# Reading a nanobody interface on a bacterial P-II protein

The starting design is a nanobody that sits against a mostly helical face of its target, a bacterial nitrogen regulatory protein of the P-II family.

Target: MKRKLLTVITEQALERQLVQCIKAAGAHGYTITEARGEGQRGVRNADFDQGANIRVEVVCEANVAQQISEELHRRYFRDFAMVLYLSDVEVLRPEKF

Starting nanobody: QVKLQESGGGLVQPGESLTLSCAVSVRLLSSDIAGWYRQAPGKQREMVASIDDEGHAIYLDSVKGRFTVSRDNTKNTVKLQMNSLKPEDTAIYYCNADLFRRGRINEYWGQGTQVTVSS

Computed backbone of the complex, before any changes:
Amino acid sequence: MKRKLLTVITEQALERQLVQCIKAAGAHGYTITEARGEGQRGVRNADFDQGANIRVEVVCEANVAQQISEELHRRYFRDFAMVLYLSDVEVLRPEKF
Amino acid sequence: QVKLQESGGGLVQPGESLTLSCAVSVRLLSSDIAGWYRQAPGKQREMVASIDDEGHAIYLDSVKGRFTVSRDNTKNTVKLQMNSLKPEDTAIYYCNADLFRRGRINEYWGQGTQVTVSS
Repeated sequence: MKRKLLTVITEQALERQLVQCIKAAGAHGYTITEARGEGQRGVRNADFDQGANIRVEVVCEANVAQQISEELHRRYFRDFAMVLYLSDVEVLRPEKF
Repeated sequence: QVKLQESGGGLVQPGESLTLSCAVSVRLLSSDIAGWYRQAPGKQREMVASIDDEGHAIYLDSVKGRFTVSRDNTKNTVKLQMNSLKPEDTAIYYCNADLFRRGRINEYWGQGTQVTVSS
């Protein structure tokens, strides 16, 4: 059964906000891991911070992934370092995603 | 010092309406997010509604169509209109504001106001 894997790599400071957006879109679950790396910051951030990053992964239906992506882009993309991408995945227990 | 002060809570019958109001002591800017959370006894605090400066709101699924969040940047107030209230809506309701300062989110919370829907 096909699903989407939404991956968000962003600043640890956004963890609560990401989780709230994920839950509001109706996702069944998420995984957060620690991340380190180098990337672009948001264009409106006048004081860039090299703080800790997180990777948040959500396996969900395409419409849920789109809703999360659109809300995160609307609210945070301008002011925070954030990378979002979607992957196609095949899940073995689709009723859980 | 940033202060959030809720008002409008109380005891109501099922099906009735309440309007919660939150006064924010500082000007809300275009990047700031405001909203309402609630906590019932023995449960974790959950987001009820959240609104950006352009009026785009997201809601907890169980309150969609019944609750409406609004934001008045002229008066620095955030309101939650709660219609068709149910016993499961009983909780302490907290105003929240996430303020962007120096590229960081600063989170502020009110003291909470009790909403009780009798069964």

Residues are numbered sequentially along each chain, not by an antibody scheme. All structures and outcomes here come from computer prediction, not from measurement.

The nanobody's CDR3 loop meets target Arg16 and Gln17 through Asp98 and Glu107, and target Phe80 through Phe100 and Ile105. In CDR2, Ser50, His56 and Ile58 face the helix carrying target Glu71, Arg74 and Arg75. Ile33 of CDR1 also touches Arg75, while framework Tyr37 and Met47 rest on target Gln20. Each step mutates the nanobody and is compared with the best design so far.

## Asp98→Tyr

What happens when this CDR3 acid becomes aromatic? Computed binding goes down, and the mutation is dropped. Asp98 forms a salt bridge with target Arg16 and a hydrogen bond with target Gln17. The variant cannot be placed reliably, but a bulky, neutral ring probably suits this polar spot less well.

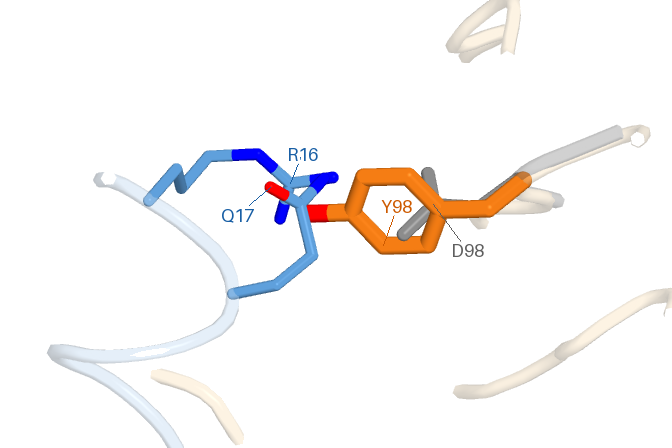
Asp98→Tyr overlaid on the earlier pose near Arg16 and Gln17, with the old side chain gray, the new one orange and target residues blue. Each close-up shows one of several predicted models, with close polar atoms joined by dashes; the text goes by what most predictions agree on, which may be fewer bonds.

## Ile58→Phe and Gly103→Ser

How do a ring in CDR2 and a hydroxyl in CDR3 fare? Together they are predicted to stabilize the complex, and both are kept. Phe58 retains target Cys21 and Glu71 but trades Ala24 and Arg75 for Ala25 and Gln67, perhaps filling the space between the helices better. Ser103 only grazes the target.

The framework also gains contacts: Gln44 with target Lys23, and Met47 and Asp61 with target Ala24. Ser50 loses a backbone hydrogen bond to target Arg75. Neither mutation can take sole credit.

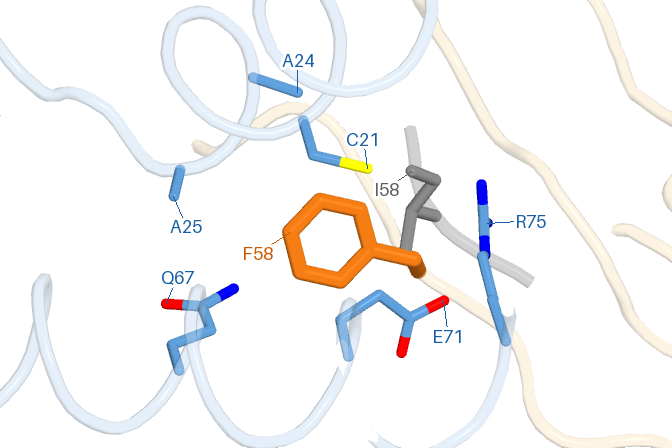
Ile58→Phe among target Cys21, Ala24, Ala25, Gln67, Glu71 and Arg75.

## Ser50→Gln

What does a longer polar side chain do here? Computed binding falls sharply, so Ser50 stays. Its short hydroxyl-bearing side chain hydrogen-bonds to target Arg75. Glutamine can form such bonds too, but may lack room; no dependable pose emerges to confirm this.

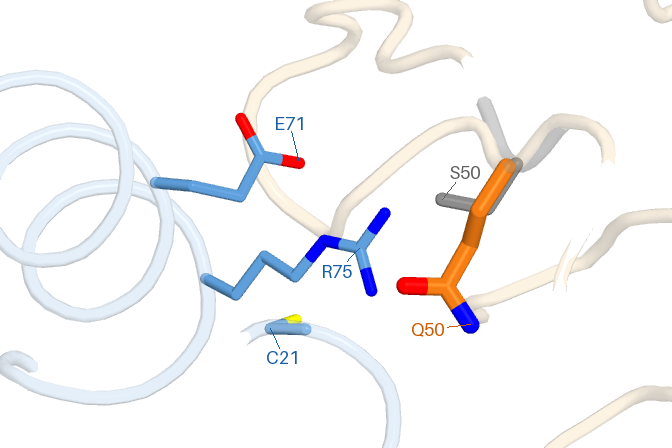
Ser50→Gln overlaid on the earlier pose near target Cys21, Glu71 and Arg75.

## Phe100→Ile

What if this CDR3 ring becomes a branched chain? Computed binding goes up, and Ile100 carries forward. Like phenylalanine, it packs against target Tyr76 and Phe80, and it adds Asp79. Nearby, the nanobody's Ser103 gains a hydrogen bond to target Glu11 and a backbone pairing with Asp79. The smaller residue may let the loop settle closer.

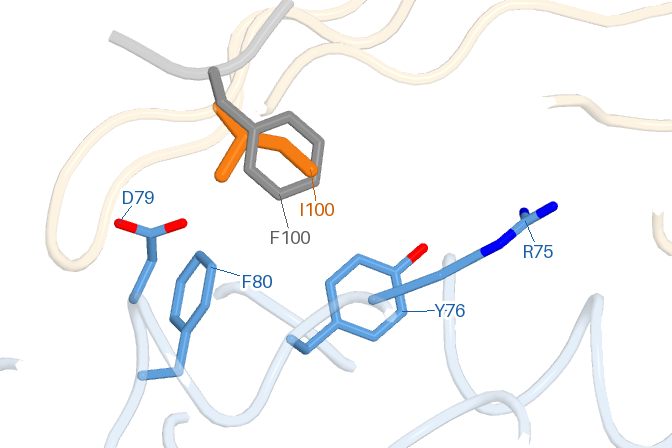
Phe100→Ile beside target Arg75, Tyr76, Asp79 and Phe80.

## Ile33→His, Arg104→Ile and Glu107→Asn

How does this trio in CDR1 and CDR3 behave? It is predicted to destabilize the complex greatly and is discarded. Beforehand, Ile33 packs against target Arg75, Arg104 brushes Phe80, and Glu107 bonds to Arg16 and Gln17. The new pose is uncertain. Asparagine cannot keep the salt bridge to Arg16, which is one plausible cause.

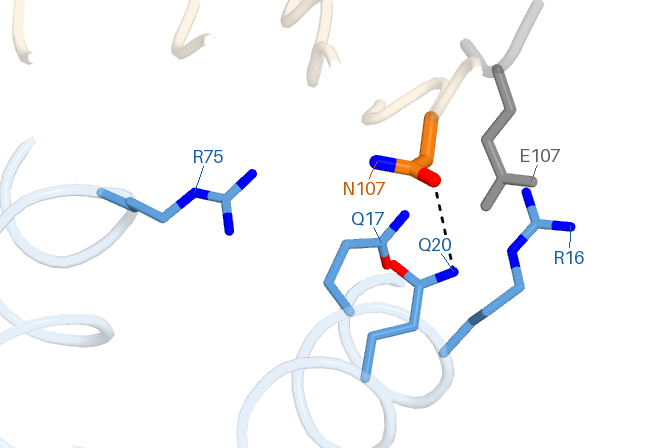
Glu107→Asn near target Arg16, Gln17, Gln20 and Arg75.

## Ser31→Phe, Ile33→Ala and Phe58→Pro

What follows from adding one ring and shrinking two other side chains? Computed binding drops steeply, and none is kept. Ser31 lies at the edge, by target Arg78 and Asp79, whereas Ile33 and Phe58 supply packing. With no trustworthy pose, we can only suspect that alanine and proline leave gaps, or that proline distorts the backbone.

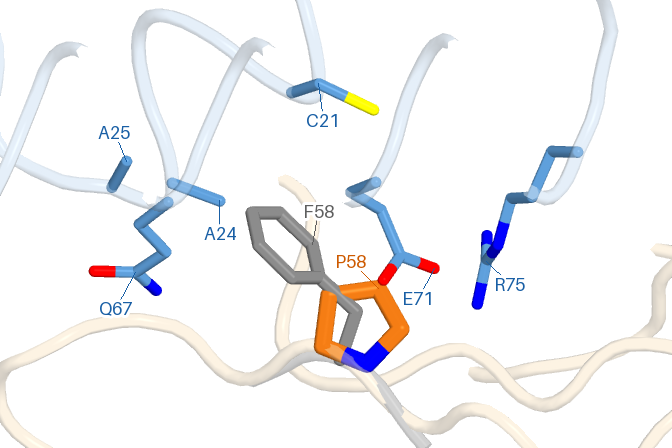
Phe58→Pro overlaid on the earlier pose among target Cys21, Ala24, Ala25, Gln67, Glu71 and Arg75.

## Phe58→Asp and Arg101→Gly

What do an acid in CDR2 and a glycine in CDR3 bring? They are predicted to destabilize the complex severely, leaving the best design so far unchanged. Arg101 only skims target Asp79 and Phe80. The variant's placement is unclear, but aspartate would replace Phe58's packing surface with a negative charge near target Glu71, a likely penalty.

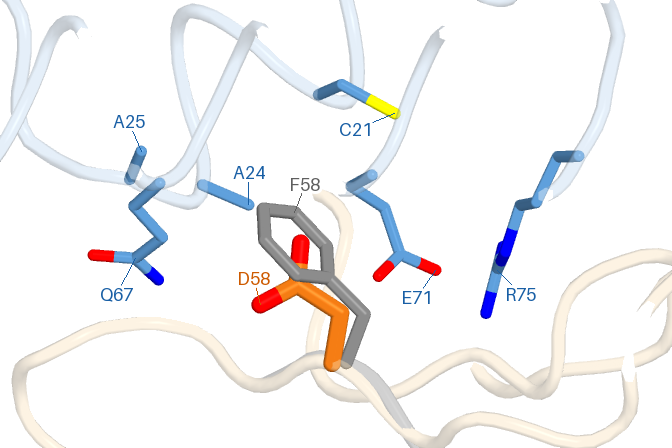
Phe58→Asp overlaid on the earlier pose among target Cys21, Ala24, Ala25, Gln67, Glu71 and Arg75.

## Asn96→Glu

What does another acid near target Arg16 do? Computed binding hardly moves, and Asn96 stays. Asparagine makes only glancing contact with Arg16, and glutamate finds no lasting partner, although the nanobody's Ile105 picks up target Ala13. A nearby opposite charge does not guarantee a salt bridge.

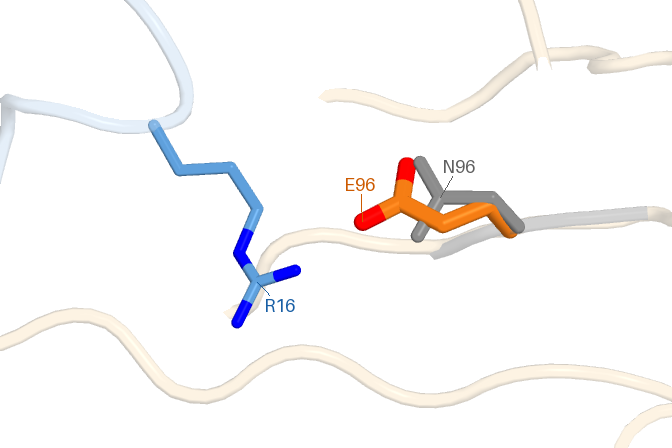
Asn96→Glu near target Arg16.

## Ser50→Glu and His56→Gln

How does CDR2 take these two polar substitutions? Computed binding goes far down, and both are dropped. Ser50 hydrogen-bonds to target Arg75, and His56 lies against Arg74. The variant has no settled pose. Glutamate complements arginine in charge but, like glutamine earlier, may be too long for position 50; losing the histidine ring could also matter.

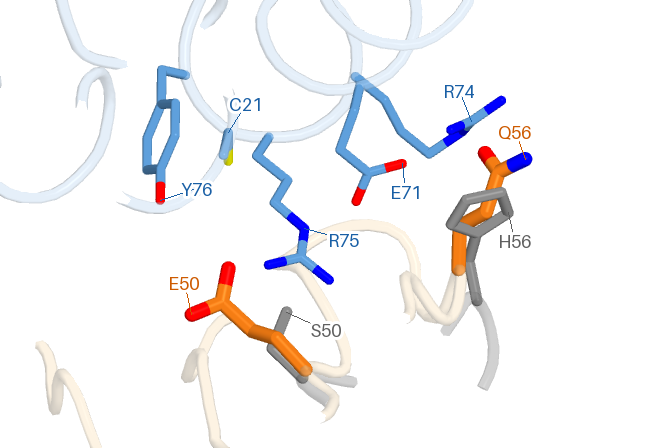
Ser50→Glu and His56→Gln overlaid on the earlier pose near target Glu71, Arg74 and Arg75.

## His56→Gln, Ala57→Asp and Ser103→Trp

What results from an amide, an acid and a large ring together? The prediction is a much less stable complex, so the set is discarded. Ala57 has no regular target contact, but His56 rests on target Arg74, and Ser103 bonds to Glu11 and Asp79. Tryptophan may crowd that turn, though the unresolved pose leaves the cause open.

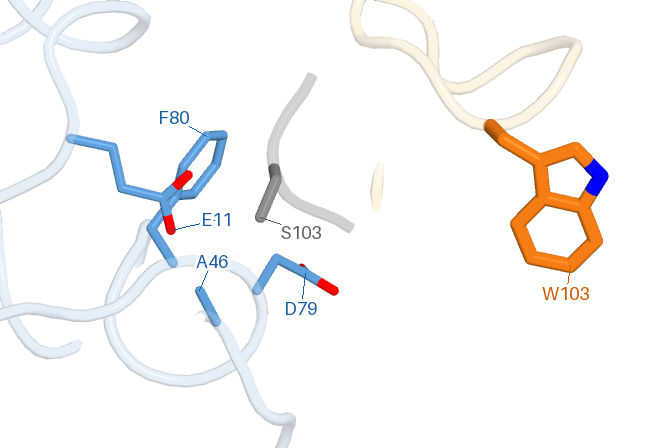
Ser103→Trp overlaid on the earlier pose near target Glu11, Ala46, Asp79 and Phe80.

## Ser50→Thr and Arg104→Leu

What comes of an extra methyl in CDR2 and one less charge in CDR3? Computed binding rises, and both join the best design so far. Thr50 keeps a hydrogen bond to target Arg75, though not the backbone one that Ser50 had regained. Leu104, like arginine, just brushes target Phe80. The contacts do not explain the gain, but threonine does stay small and polar.

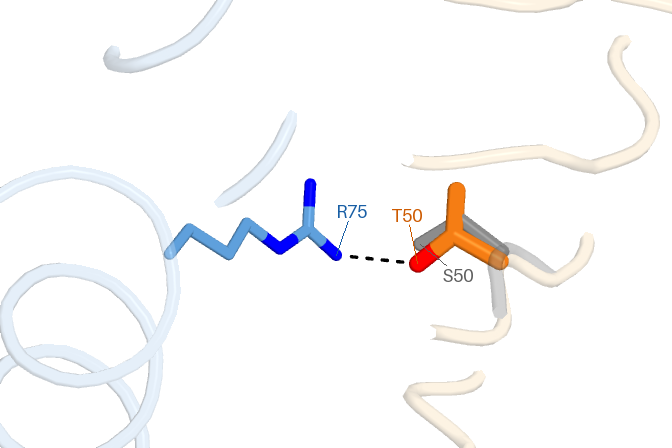
Ser50→Thr beside target Arg75.

## Asp52→Trp and His56→Gln

What happens when two neighbors of target Arg74 change? They are predicted to destabilize the complex strongly, and neither is kept. Asp52 lightly touches Arg74, while His56 packs against it and hydrogen-bonds to it. No reliable pose results. His56→Gln has now accompanied three large losses, which casts suspicion on it, but always alongside other mutations.

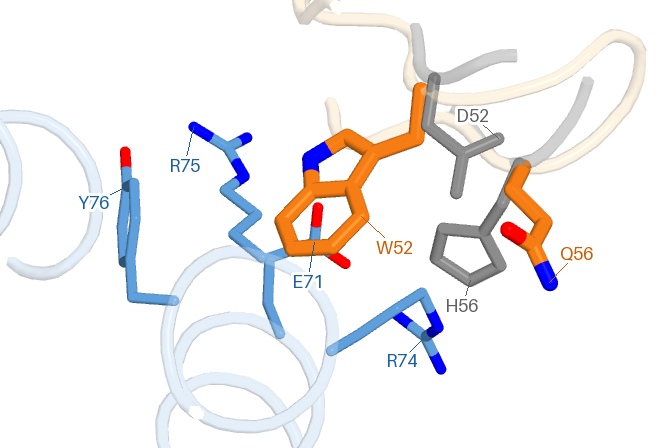
Asp52→Trp and His56→Gln overlaid on the earlier pose near target Glu71, Arg74, Arg75 and Tyr76.

## Leu29→Gly, Asp98→Glu and Leu104→Arg

How do a glycine, a longer acid and a restored arginine combine? Computed binding goes up, and all three carry forward. Position 29 stays clear of the target, and position 104 stays marginal. Asp98 by now scarcely reaches target Gln17, whereas Glu98 hydrogen-bonds to both Gln17 and Tyr76, making its extra length the likeliest contributor.

Elsewhere, Thr50 gains packing with target Arg75 and Ile105 with target Leu14. Ser103 swaps its hydrogen bond from target Glu11 to the Asp79 backbone, and Glu107 lets go of Gln17.

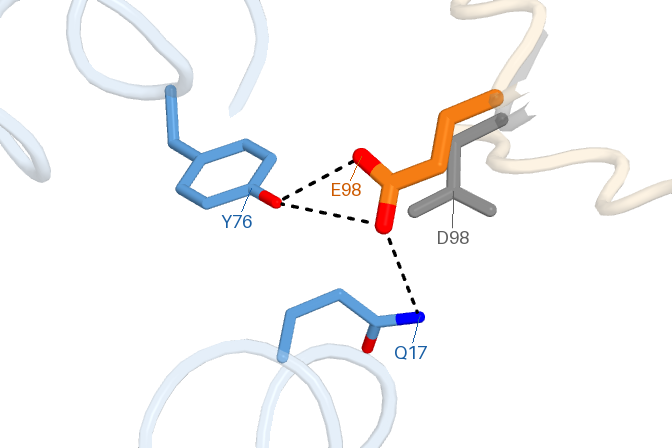
Asp98→Glu beside target Gln17 and Tyr76.

## Thr50→Ser, His56→Arg and Ile100→Phe

What do two reversions and a new arginine do? Computed binding falls heavily, and the set is dropped. Ser50 keeps the hydrogen bond to target Arg75 but loses the packing. Arg56 still contacts target Arg74, but brings like charges together and gives up histidine's bond to Glu71. Phe100 loses target Tyr76, and Ser103 loses a hydrogen bond to Asp79. These costs apparently outweigh gains such as a salt bridge from the nanobody's Asp52 to Arg74.

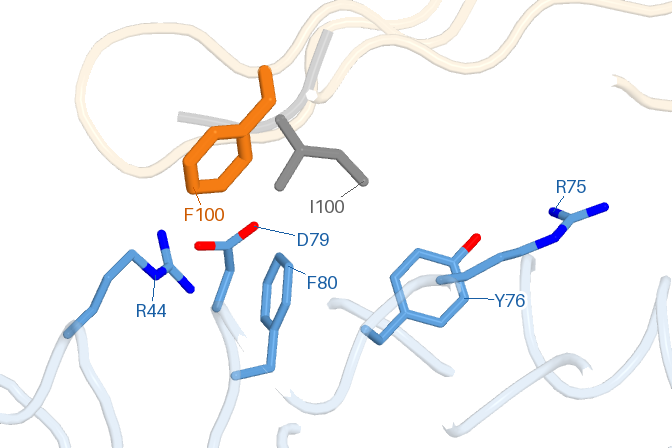
Ile100→Phe near target Arg44, Arg75, Tyr76, Asp79 and Phe80.

## Leu99→Phe and Arg102→Lys

What is the effect of these conservative CDR3 swaps? Computed binding stays about level, and neither is adopted. Neither original residue holds the target, nor does Phe99, while Lys102 merely grazes target Arg41 and Asp79. Ser103 shifts a hydrogen bond from Asp79 to Glu11, and Ile100 loses Phe80, with little net effect.

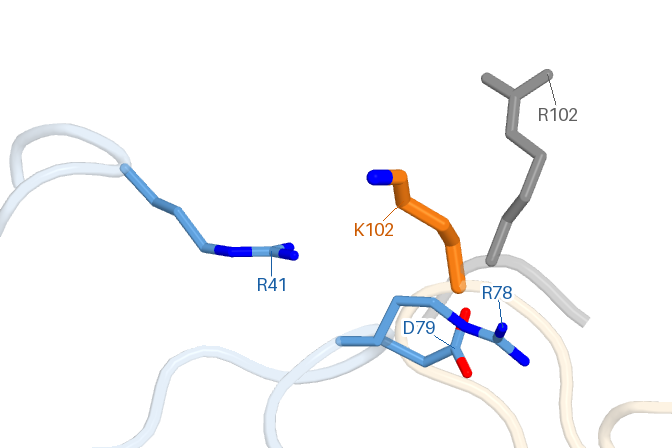
Arg102→Lys near target Arg41, Arg78 and Asp79.

## Ser30→Lys and Phe58→Ile

How does a CDR1 lysine fare with the original isoleucine at 58? The pair is predicted to destabilize the complex markedly and is discarded. Position 30 barely reaches target Arg78 either way. Ile58 keeps target Glu71 and touches Arg75, but loses Cys21 and Gln67.

The pose shifts, and framework Tyr37 and Met47 lose their packing on target Gln20 and Cys21 respectively, despite new bonds from Tyr37 and Glu98 to Arg16. The ring at 58 may help seat the framework.

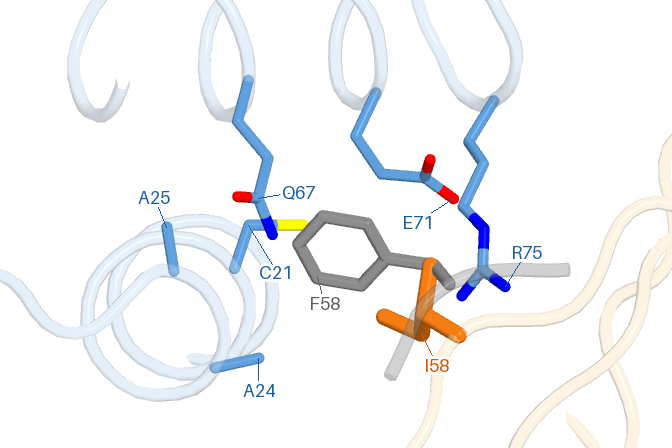
Phe58→Ile among target Cys21, Ala24, Ala25, Gln67, Glu71 and Arg75.

## What this target wants from a binder

The best design overall carries Leu29→Gly, Ser50→Thr, Ile58→Phe, Asp98→Glu, Phe100→Ile and Gly103→Ser. Its computed binding is far above the start's, and its interface is modelled with confidence.

Final nanobody: QVKLQESGGGLVQPGESLTLSCAVSVRLGSSDIAGWYRQAPGKQREMVATIDDEGHAFYLDSVKGRFTVSRDNTKNTVKLQMNSLKPEDTAIYYCNAELIRRSRINEYWGQGTQVTVSS

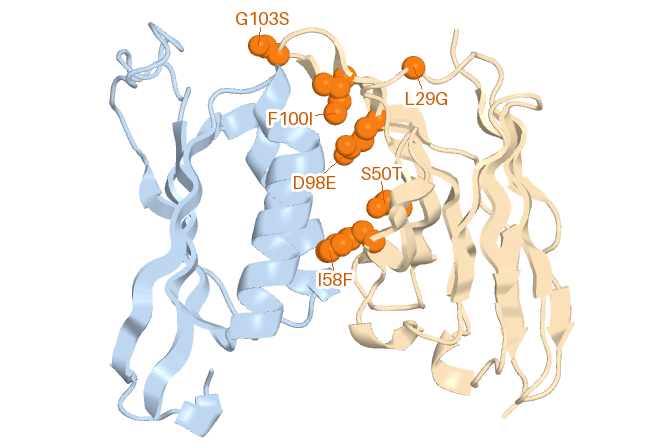
The final complex, with the target pale blue, the nanobody pale orange and side chains that differ from the start as orange spheres.

In CDR2, the predictions favor a small hydroxyl-bearing residue at 50 facing target Arg75, histidine at 56 by Glu71 and Arg74, and an aromatic ring at 58 against Cys21, Gln67 and Glu71. The nanobody's Ile33 also covers Arg75, while framework Tyr37, Gln44, Met47 and Asp61 hold the target helix from Gln20 to Ala24.

In CDR3, they favor glutamate at 98 to reach target Gln17 and Tyr76, and an acid at 107 for Arg16. Isoleucines at 100 and 105 suit target Tyr76 and Phe80, and a small polar residue at 103 suits the Asp79 backbone.

They disfavor long side chains at 50 and tyrosine at 98. Less certainly, since these changes come in groups, they also disfavor losing the ring at 58, placing a positive charge at 56 and adding bulk at 103.